User: What is the target, and where does the binder sit?

Expert: It is an ECF family RNA polymerase sigma subunit from Chitinophagaceae, possibly just one domain. The site is a long, mostly helical surface mixing hydrophobic patches with many arginines. The structures and binding effects described here are computational predictions, not measurements.

User: The target sequence is: MLQDPFHAVTGETHADNTTHTFECLYRQHEHALFLLASRATKSPEQARDIVQEVFLKLWEKRNNLEHIQDIEAWLYRVTGNKLIDHLRKTAADQRLKTALWNSTQAKNNEPDQLLEARECNQQIHAAINQLAPQRQLIYRLNREEGMNYQAIADTLSISRHTVKNQISFALRSIQRFLGL

The starting design, a 76-residue minibinder with two helices, is: SLIEAFINFVEEEIEFLKEELKIIKFLAEFVEESPSEKLKKALLEEIKAEIEDIEDFIEEIEDYLEELKEEEEEKQ

Structure prediction before any mutation:
């Protein structure tokens, strides 16, 4: 309350106030977020990377913090999303390793069964190529890139409900194209 | 056979969804066990709604798969 009413806003700038606010939020929440991330990832190194990314995002928004209605909830939501992305990447990597292992085990099929399986897979891939362009893109992002439905929705600026419907329609369309 | 290959193809989508469900359920348990009421308030309702949505979609695809298998058996 001691500000001179005729004093222009000098000295301390908006940037100085935002830096102080950022530092307070960092000190207040960094350890709690780190402990949460450590428990979820079972890796202190990965947890620190995740927390650093969260506060980097906060720093990037430092001049617009007043536009975040509940900044503490925002921090925890961003951390939760980063944890989901980390866990999904780990699962996707494991899925690729399992698929590679299974393809090396395919040798236990007889030669005729291997040829038939290859021909069936070629027909399924041909059916995928017949999907409408958006449906095909959604399907490939999901199956070939391992993207979860929410990530696809965000990338394409559509609803998660739309992504779900397109996957369901893709399966039925492929069945129809195969004549099944 | 082609129908068997397509059935496996559908089963792979179900497994992808089940893996996603495990991840989201882990996050729900993690959030519920947190001492942070802010974390619970920010995420828990949305996470539980997503769990239900994924479970419903898995059931839809499982029903579809069962119909495929029943139709194949009846054509035998």
């Amino acid at each position: 309350m001691l500000q001179d009413p005729f004093h222009a806003v000098t000295g301390e700038t908006h940037a100085d106030n935002t830096t102080h606010t950022f530092e307070c939020l960092y000190r207040q929440h960094e350890h709690a977020l780190f402990l949460l991330a450590s428990r979820a990832t079972k890796s202190p190194e990965q947890a620190r990377d995740i927390v650093q990314e969260v506060f980097l995002k906060l720093w990037e928004k430092r001049n617009n913090l007043e536009h975040i209605q509940d900044i503490e909830a925002w921090l925890y939501r961003v951390t939760g999303n980063k944890l989901i992305d980390h866990l999904r990447k780990t699962a996707a990597d494991q899925r690729l390793k399992t698929a590679l292992w299974n393809s090396t085990q395919a040798k236990n099929n007889e030669p005729d069964q291997l040829l038939e399986a290859r021909e069936c897979n070629q027909q399924i891939h041909a059916a995928i190529n017949q999907l409408a362009p958006q449906r095909q893109l959604i399907y490939r992002l999901n199956r070939e890139e391992g993207m979860n439905y929410q990530a696809i929705a965000d990338t394409l600026s559509i609803s998660r409900h739309t992504v779900k419907n397109q996957i369901s329609f893709a399966l039925r369309s492929i069945q129809r194209f195969l004549g099944l | 056979s082609l129908i068997e290959a397509f059935i496996n193809f559908v089963e792979e989508e179900i497994e992808f969804l089940k893996e996603e469900l495990k991840i989201i359920k882990f996050l729900a348990e993690f959030v519920e066990e947190s001492p942070s009421e802010k974390l619970k308030k920010a995420l828990l309702e949305e996470i539980k709604a997503e769990i239900e949505d994924i479970e419903d979609f898995i059931e839809e695809i499982e029903d579809y798969l069962e119909e495929l298998k029943e139709e194949e058996e009846e054509k035998q």

The first trial is Leu2→Met. What happens?

Expert: Binder Leu2, in helix 1, packs against target Cys120, Gln123, Leu178 and Leu180. The mutation is predicted to be tolerated. Methionine keeps all four partners, probably because it is similarly sized and hydrophobic. The starting design remains the template, the best design so far.

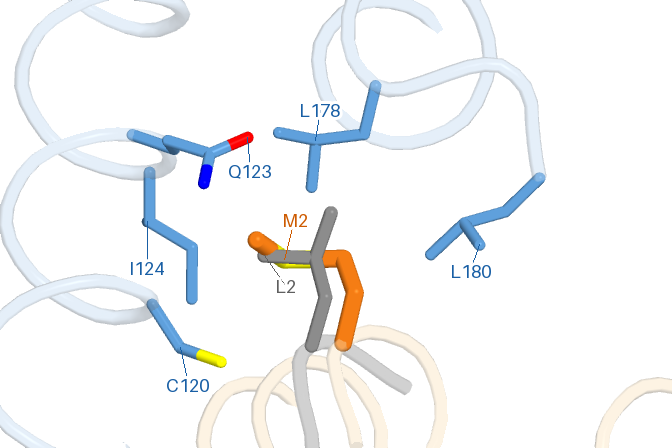
Leu2→Met near target Cys120, Gln123, Leu178 and Leu180, with the old side chain gray, the new one orange and target residues blue. Each close-up shows one of several predicted models, with close polar atoms joined by dashes; only those that persist from model to model count as bonds in the text.

User: What about Glu13→Ala/Tyr64→Asn?

Expert: Glu13, in helix 1, forms a salt bridge with target Arg143 and a hydrogen bond with Tyr149. Tyr64, in helix 2, lies against target Leu171, Arg172 and Gln175, hydrogen bonding to Gln175 and the Leu171 backbone. The pair is predicted to be severely damaging and is dropped. Ala13 only grazes Arg143, and Asn64 only Arg172. Losing the charge, the ring or both could be responsible.

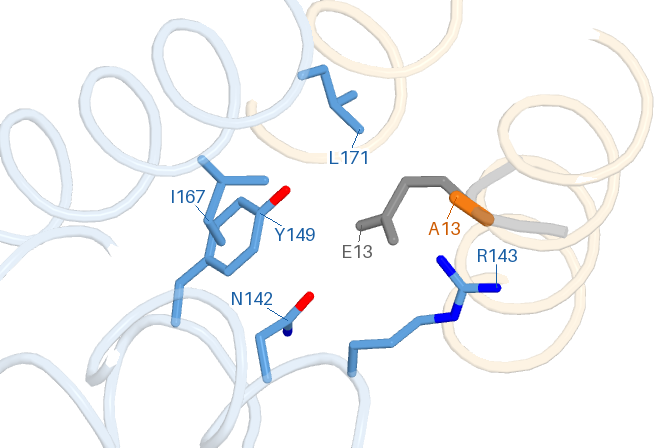
Glu13→Ala near target Arg143, Tyr149 and Ile167.

User: And Ile54→Asp?

Expert: Ile54, in helix 2, just brushes target Arg160. The prediction is that aspartate is tolerated, leaving the template unchanged. It forms salt bridges with target Arg160 and Lys164, but binder Asp53 loses its bridge to Arg160, so the gain may be offset.

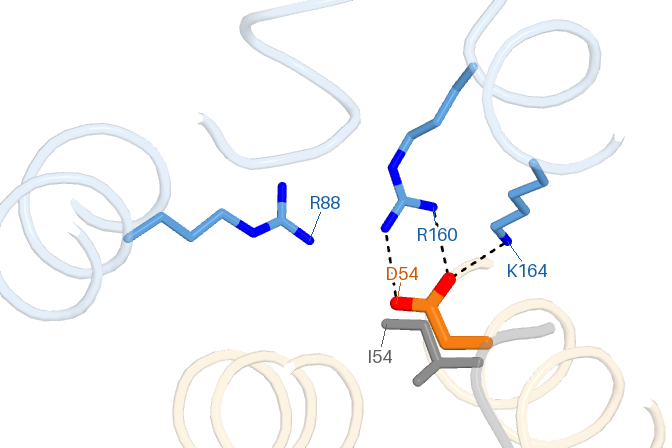
Ile54→Asp near target Arg160 and Lys164.

User: How does Phe26→Tyr/Ala42→His fare?

Expert: Phe26, in helix 1, rests on target Ala40 and Leu87, while Ala42, in helix 2, hardly reaches Ala73 and Arg77. Together the mutations are predicted to be advantageous, and both enter the template. Tyr26 keeps its packing and adds a hydrogen bond to the Ala40 backbone. His42 hydrogen bonds to target Glu72 and packs on Ala73 and Tyr76. Rings with polar groups plausibly suit these spots by offering both kinds of contact, though neither mutation can be credited alone.

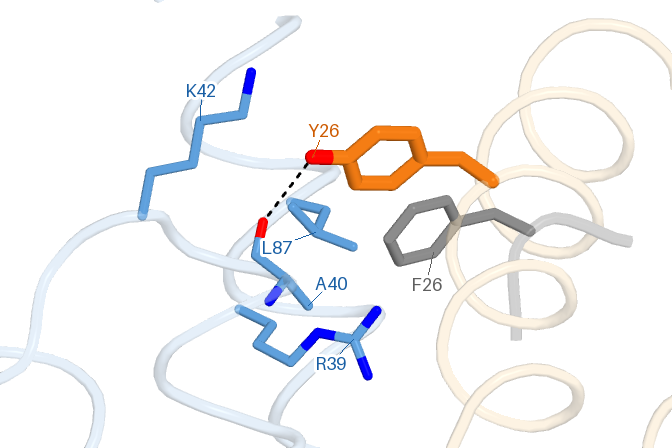
Phe26→Tyr near target Arg39, Ala40 and Leu87.

User: What does Phe9→Ile/Tyr26→Ile do?

Expert: Phe9, in helix 1, contacts target Ile124, Ile128, Tyr139, Arg143, Leu171 and Ile174, and Tyr26 sits on Ala40 and Leu87. The pair is predicted to be tolerated, and the template stands. Ile9 retains only Ile124 and Arg143, while Ile26 packs on Arg39 and Ala40 without the hydrogen bond. The contacts do not explain why these losses cost so little.

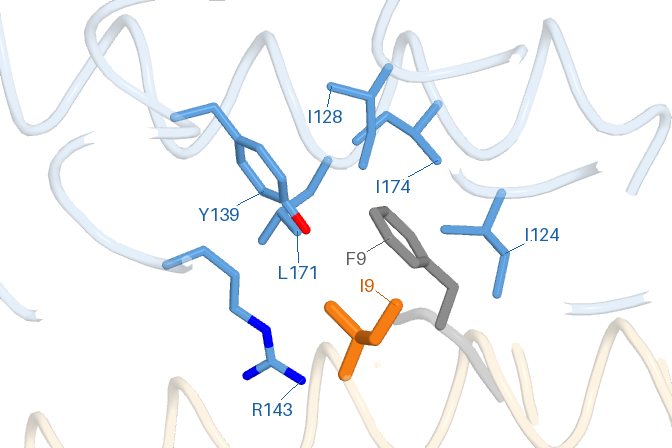
Phe9→Ile near target Ile124, Ile128, Leu171 and Ile174.

User: What about Glu50→Ala?

Expert: Glu50, in helix 2, makes a salt bridge with target Arg160. Removing it is predicted to be neutral, so the template keeps glutamate. Alanine makes no lasting target contact, suggesting that this bridge contributes little here.

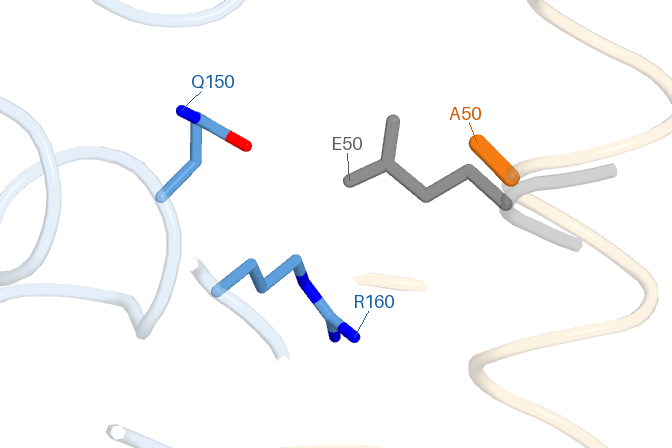
Glu50→Ala near target Gln150 and Arg160.

User: And Glu50→Asp?

Expert: This shortens the same partner of target Arg160. It too is predicted to be tolerated and is not adopted. Aspartate preserves the bridge and packs against Arg160, but since alanine does about as well, the position seems simply permissive in this template.

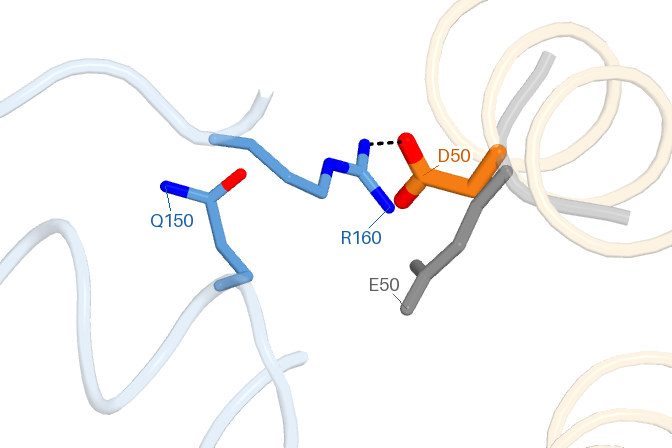
Glu50→Asp near target Gln150 and Arg160.

User: What comes of Glu19→Met/Glu20→Met?

Expert: These helix 1 glutamates form salt bridges with target Arg95 and Arg88 respectively, and Glu20 also hydrogen bonds to Asn148. Replacing both is predicted to be damaging, so they stay. The binder shifts, Met19 has no stable partner, and Met20 only skims Ile84, Leu87 and Arg88. The acids may help position the helix against the arginines.

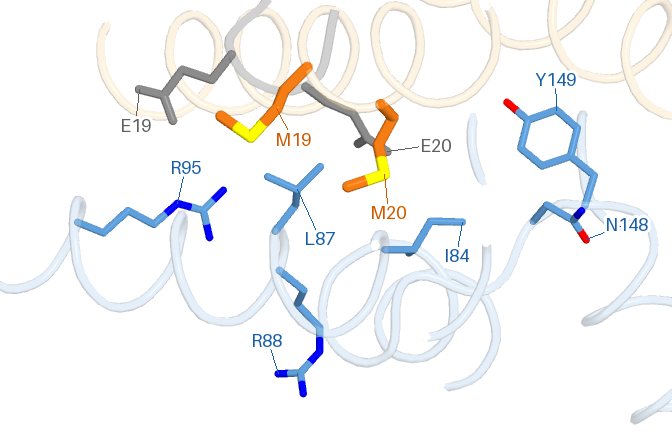
Glu19→Met/Glu20→Met near target Arg88, Arg95 and Asn148.

User: How about Ile3→Leu?

Expert: Ile3, early in helix 1, packs on target Leu180. Leucine is predicted to be tolerated, with no change of template. It makes the same contact, as is reasonable for an aliphatic side chain of equal size.

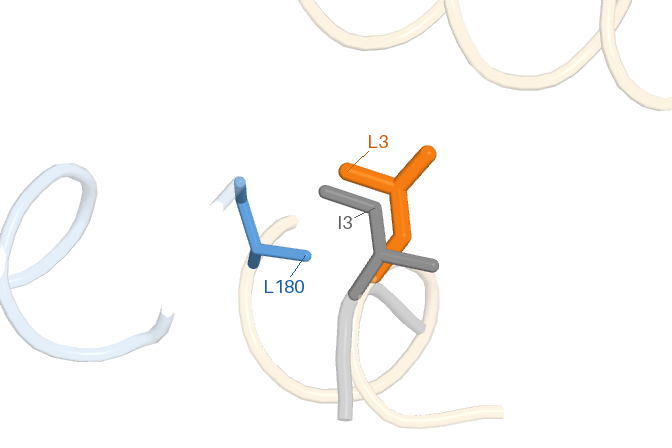
Ile3→Leu beside target Leu180.

User: What happens with Phe57→Asn?

Expert: Phe57, in helix 2, lies against target Tyr149, Lys164, Ile167 and Ser168. The mutation is predicted to be advantageous and joins the template. Asn57 hydrogen bonds to Tyr149 and the Lys164 backbone while still packing on Lys164. Binder Glu13 also gains contacts with target Tyr139 and Leu171. A compact amide probably fits this partly polar spot better than a bulky ring.

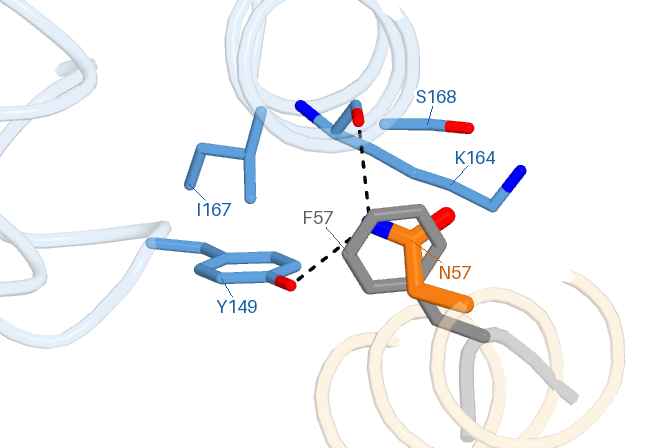
Phe57→Asn near target Tyr149, Lys164, Ile167 and Ser168.

User: And Leu2→Phe/Asp53→Asn?

Expert: Leu2 sits among target Cys120, Gln123, Leu178 and Leu180. Asp53, in helix 2, bridges to Arg160 and packs on Tyr149 and Lys164. This combination is predicted to be strongly damaging and is set aside. Phe2 touches Glu119, Cys120 and Gln123 but loses both leucines, and Asn53 scarcely meets Arg160. A poorly fitting ring or the missing charge could account for it.

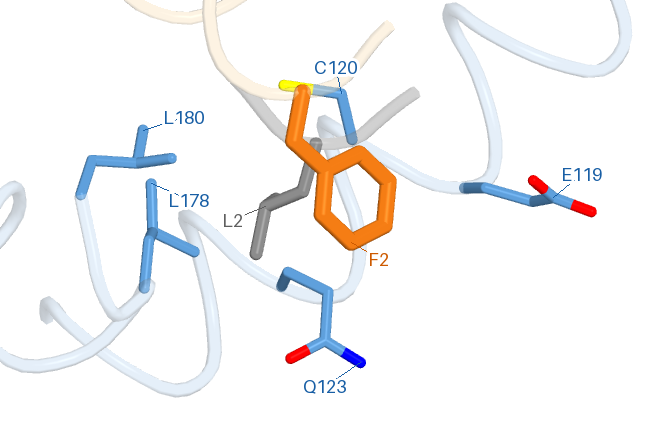
Leu2→Phe near target Glu119, Cys120, Leu178 and Leu180.

User: What does Glu46→Phe do?

Expert: Glu46, in helix 2, forms a salt bridge with target Arg77. Phenylalanine is predicted to be highly damaging, so glutamate remains. The ring packs on target Arg77, Gly80, Asn81 and Ile84, while binder Ile23 loses Ile84. The lost charge pairing and possible crowding apparently outweigh the extra packing.

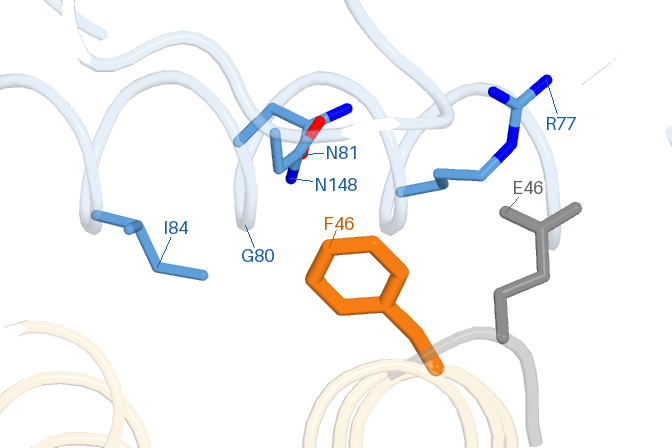
Glu46→Phe near target Arg77, Gly80, Asn81 and Ile84.

User: How does Glu20→Met/Tyr64→Gly turn out?

Expert: In this template Glu20 packs on target Arg88, and Tyr64 covers Leu171, Arg172 and Gln175. The predicted effect is damaging, and neither is kept. Met20 moves to target Ile84, Asn148 and Tyr149, while Gly64 makes no persistent contact. Glycine removes the ring and tends to destabilize helices, a plausible cause, though Met20 may contribute.

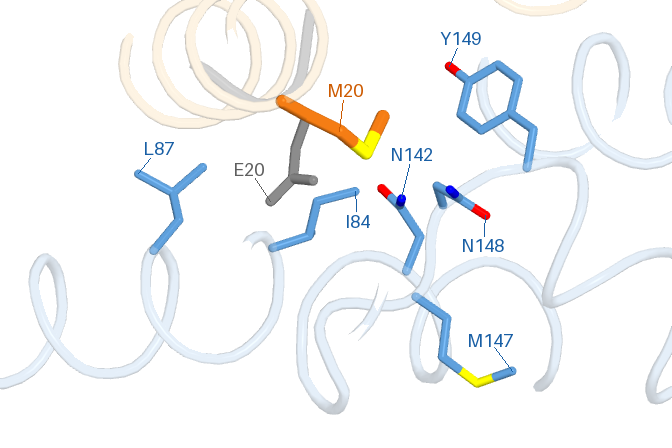
Glu20→Met near target Ile84, Asn148 and Tyr149, with the old binder superimposed on the new pose.

User: What about Ile3→Phe?

Expert: Ile3 still rests on target Leu180. The substitution is predicted to be damaging, and isoleucine stays. Phe3 barely reaches Leu180, and binder Leu2 loses that contact too. Since leucine is tolerated here, the ring's size or shape is the likely problem.

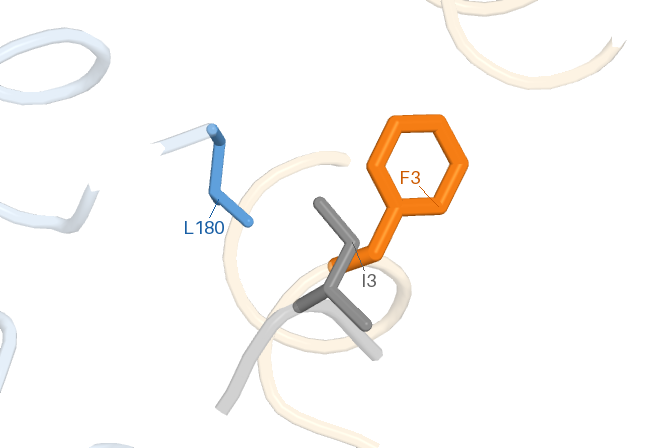
Ile3→Phe beside target Leu180.

User: And Leu27→Met/Leu43→Asn?

Expert: Leu27, in helix 1, nestles against target Leu36, Gly80, Leu83 and Ile84, and Leu43, in helix 2, against Tyr76. Changing both is predicted to be very damaging, so the template holds. Met27 keeps only Gly80 and Ile84, and Asn43 leaves Tyr76, just brushing Arg77. Thinner hydrophobic packing at either position may be the reason.

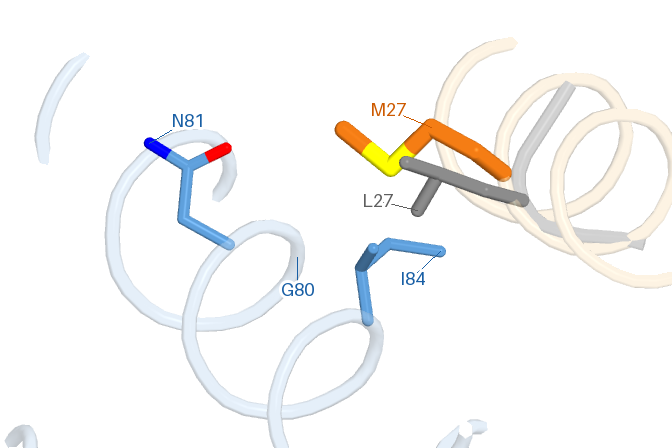
Leu27→Met near target Gly80, Asn81 and Ile84, with the old binder overlaid on the new pose.

User: What about Leu27→Met/Leu68→Ser?

Expert: Leu27 occupies that same hydrophobic patch, while Leu68, late in helix 2, only grazes target Gln175. The pair is predicted to be damaging and is discarded. Ser68 still grazes Gln175, but Met27 keeps only Leu83 and Ile84, and binder Tyr26 loses target Ala40. Methionine gives up Leu36 in both its trials, which casts suspicion on it, although it is never tried alone.

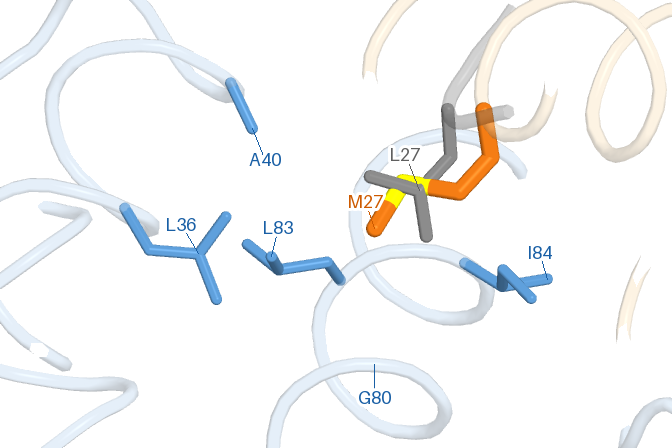
Leu27→Met near target Leu36, Ala40, Leu83 and Ile84.

User: What happens with Leu2→Lys/Ile61→Arg?

Expert: Leu2 packs in the patch around target Cys120 and Leu178, and Ile61, in helix 2, on Leu171. These mutations are predicted to be severely damaging and are not retained. Lys2 touches Gln123 and hydrogen bonds to the Leu178 backbone, losing Cys120 and Leu180. Arg61 keeps Leu171 and hydrogen bonds to Tyr149. The new bonds probably cannot repay placing positive charges against hydrophobic patches on an arginine-rich surface.

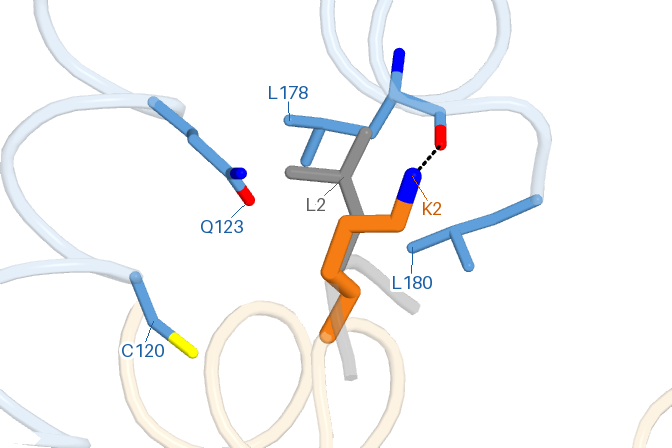
Leu2→Lys near target Cys120, Gln123, Leu178 and Leu180.

User: And Asn57→His/Tyr64→Phe?

Expert: Asn57 hydrogen bonds to target Tyr149 and the Lys164 backbone, and Tyr64 to Gln175. The prediction for this pair is damaging, so the template is unchanged. His57 bonds to Tyr149 and Ser168 but loses the backbone bond. Phe64 keeps its packing without the bond to Gln175. Either loss, or renewed bulk at position 57, might explain it.

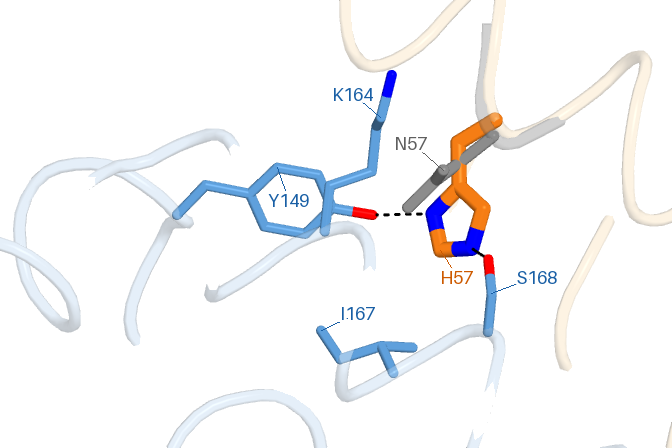
Asn57→His near target Tyr149, Lys164, Ile167 and Ser168.

User: Which design is best overall?

Expert: The one carrying Phe26→Tyr/Ala42→His/Phe57→Asn, which is predicted to bind far better than the starting design and has a confidently modelled interface.

Its sequence is: SLIEAFINFVEEEIEFLKEELKIIKYLAEFVEESPSEKLKKHLLEEIKAEIEDIEDNIEEIEDYLEELKEEEEEKQ

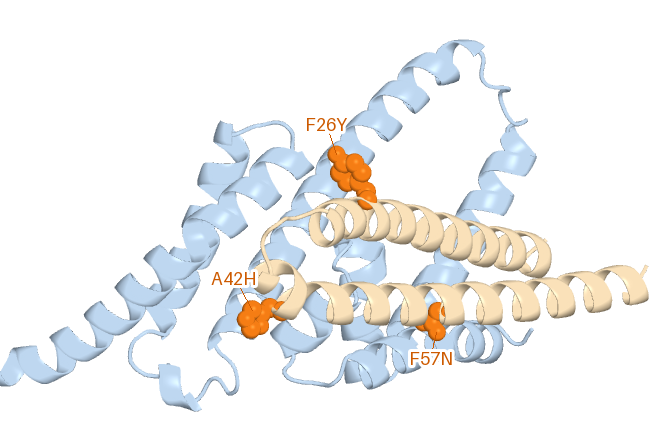
The whole final complex, with the target pale blue, the binder pale orange and side chains that differ from the start as orange spheres.

User: What does this target want from a binder?

Expert: The predictions favor aliphatic side chains on its hydrophobic patches: binder Leu2 or Met2 and Ile3 or Leu3 near target Leu180, Leu27 on Leu36 and Ile84, Leu43 on Tyr76, and Ile61 on Leu171. At partly polar spots they favor side chains that both pack and hydrogen bond: binder Tyr26, His42, Tyr64 and the small Asn57. They also favor acids facing the target's arginines, most clearly binder Glu46 against Arg77, and probably Glu13, Glu19, Glu20 and Asp53.

Binder positions 9, 50 and 54 appear more forgiving, at least in the earlier templates. The predictions argue against phenylalanine at 3, 46 or 57 and, less certainly, against a ring at 2, methionine at 27, positive charges at 2 or 61, and replacing Tyr64. Only the preferences at 3, 46 and 57 and the tolerance at 2, 50 and 54 rest on single mutations; the rest are inferred from pairs.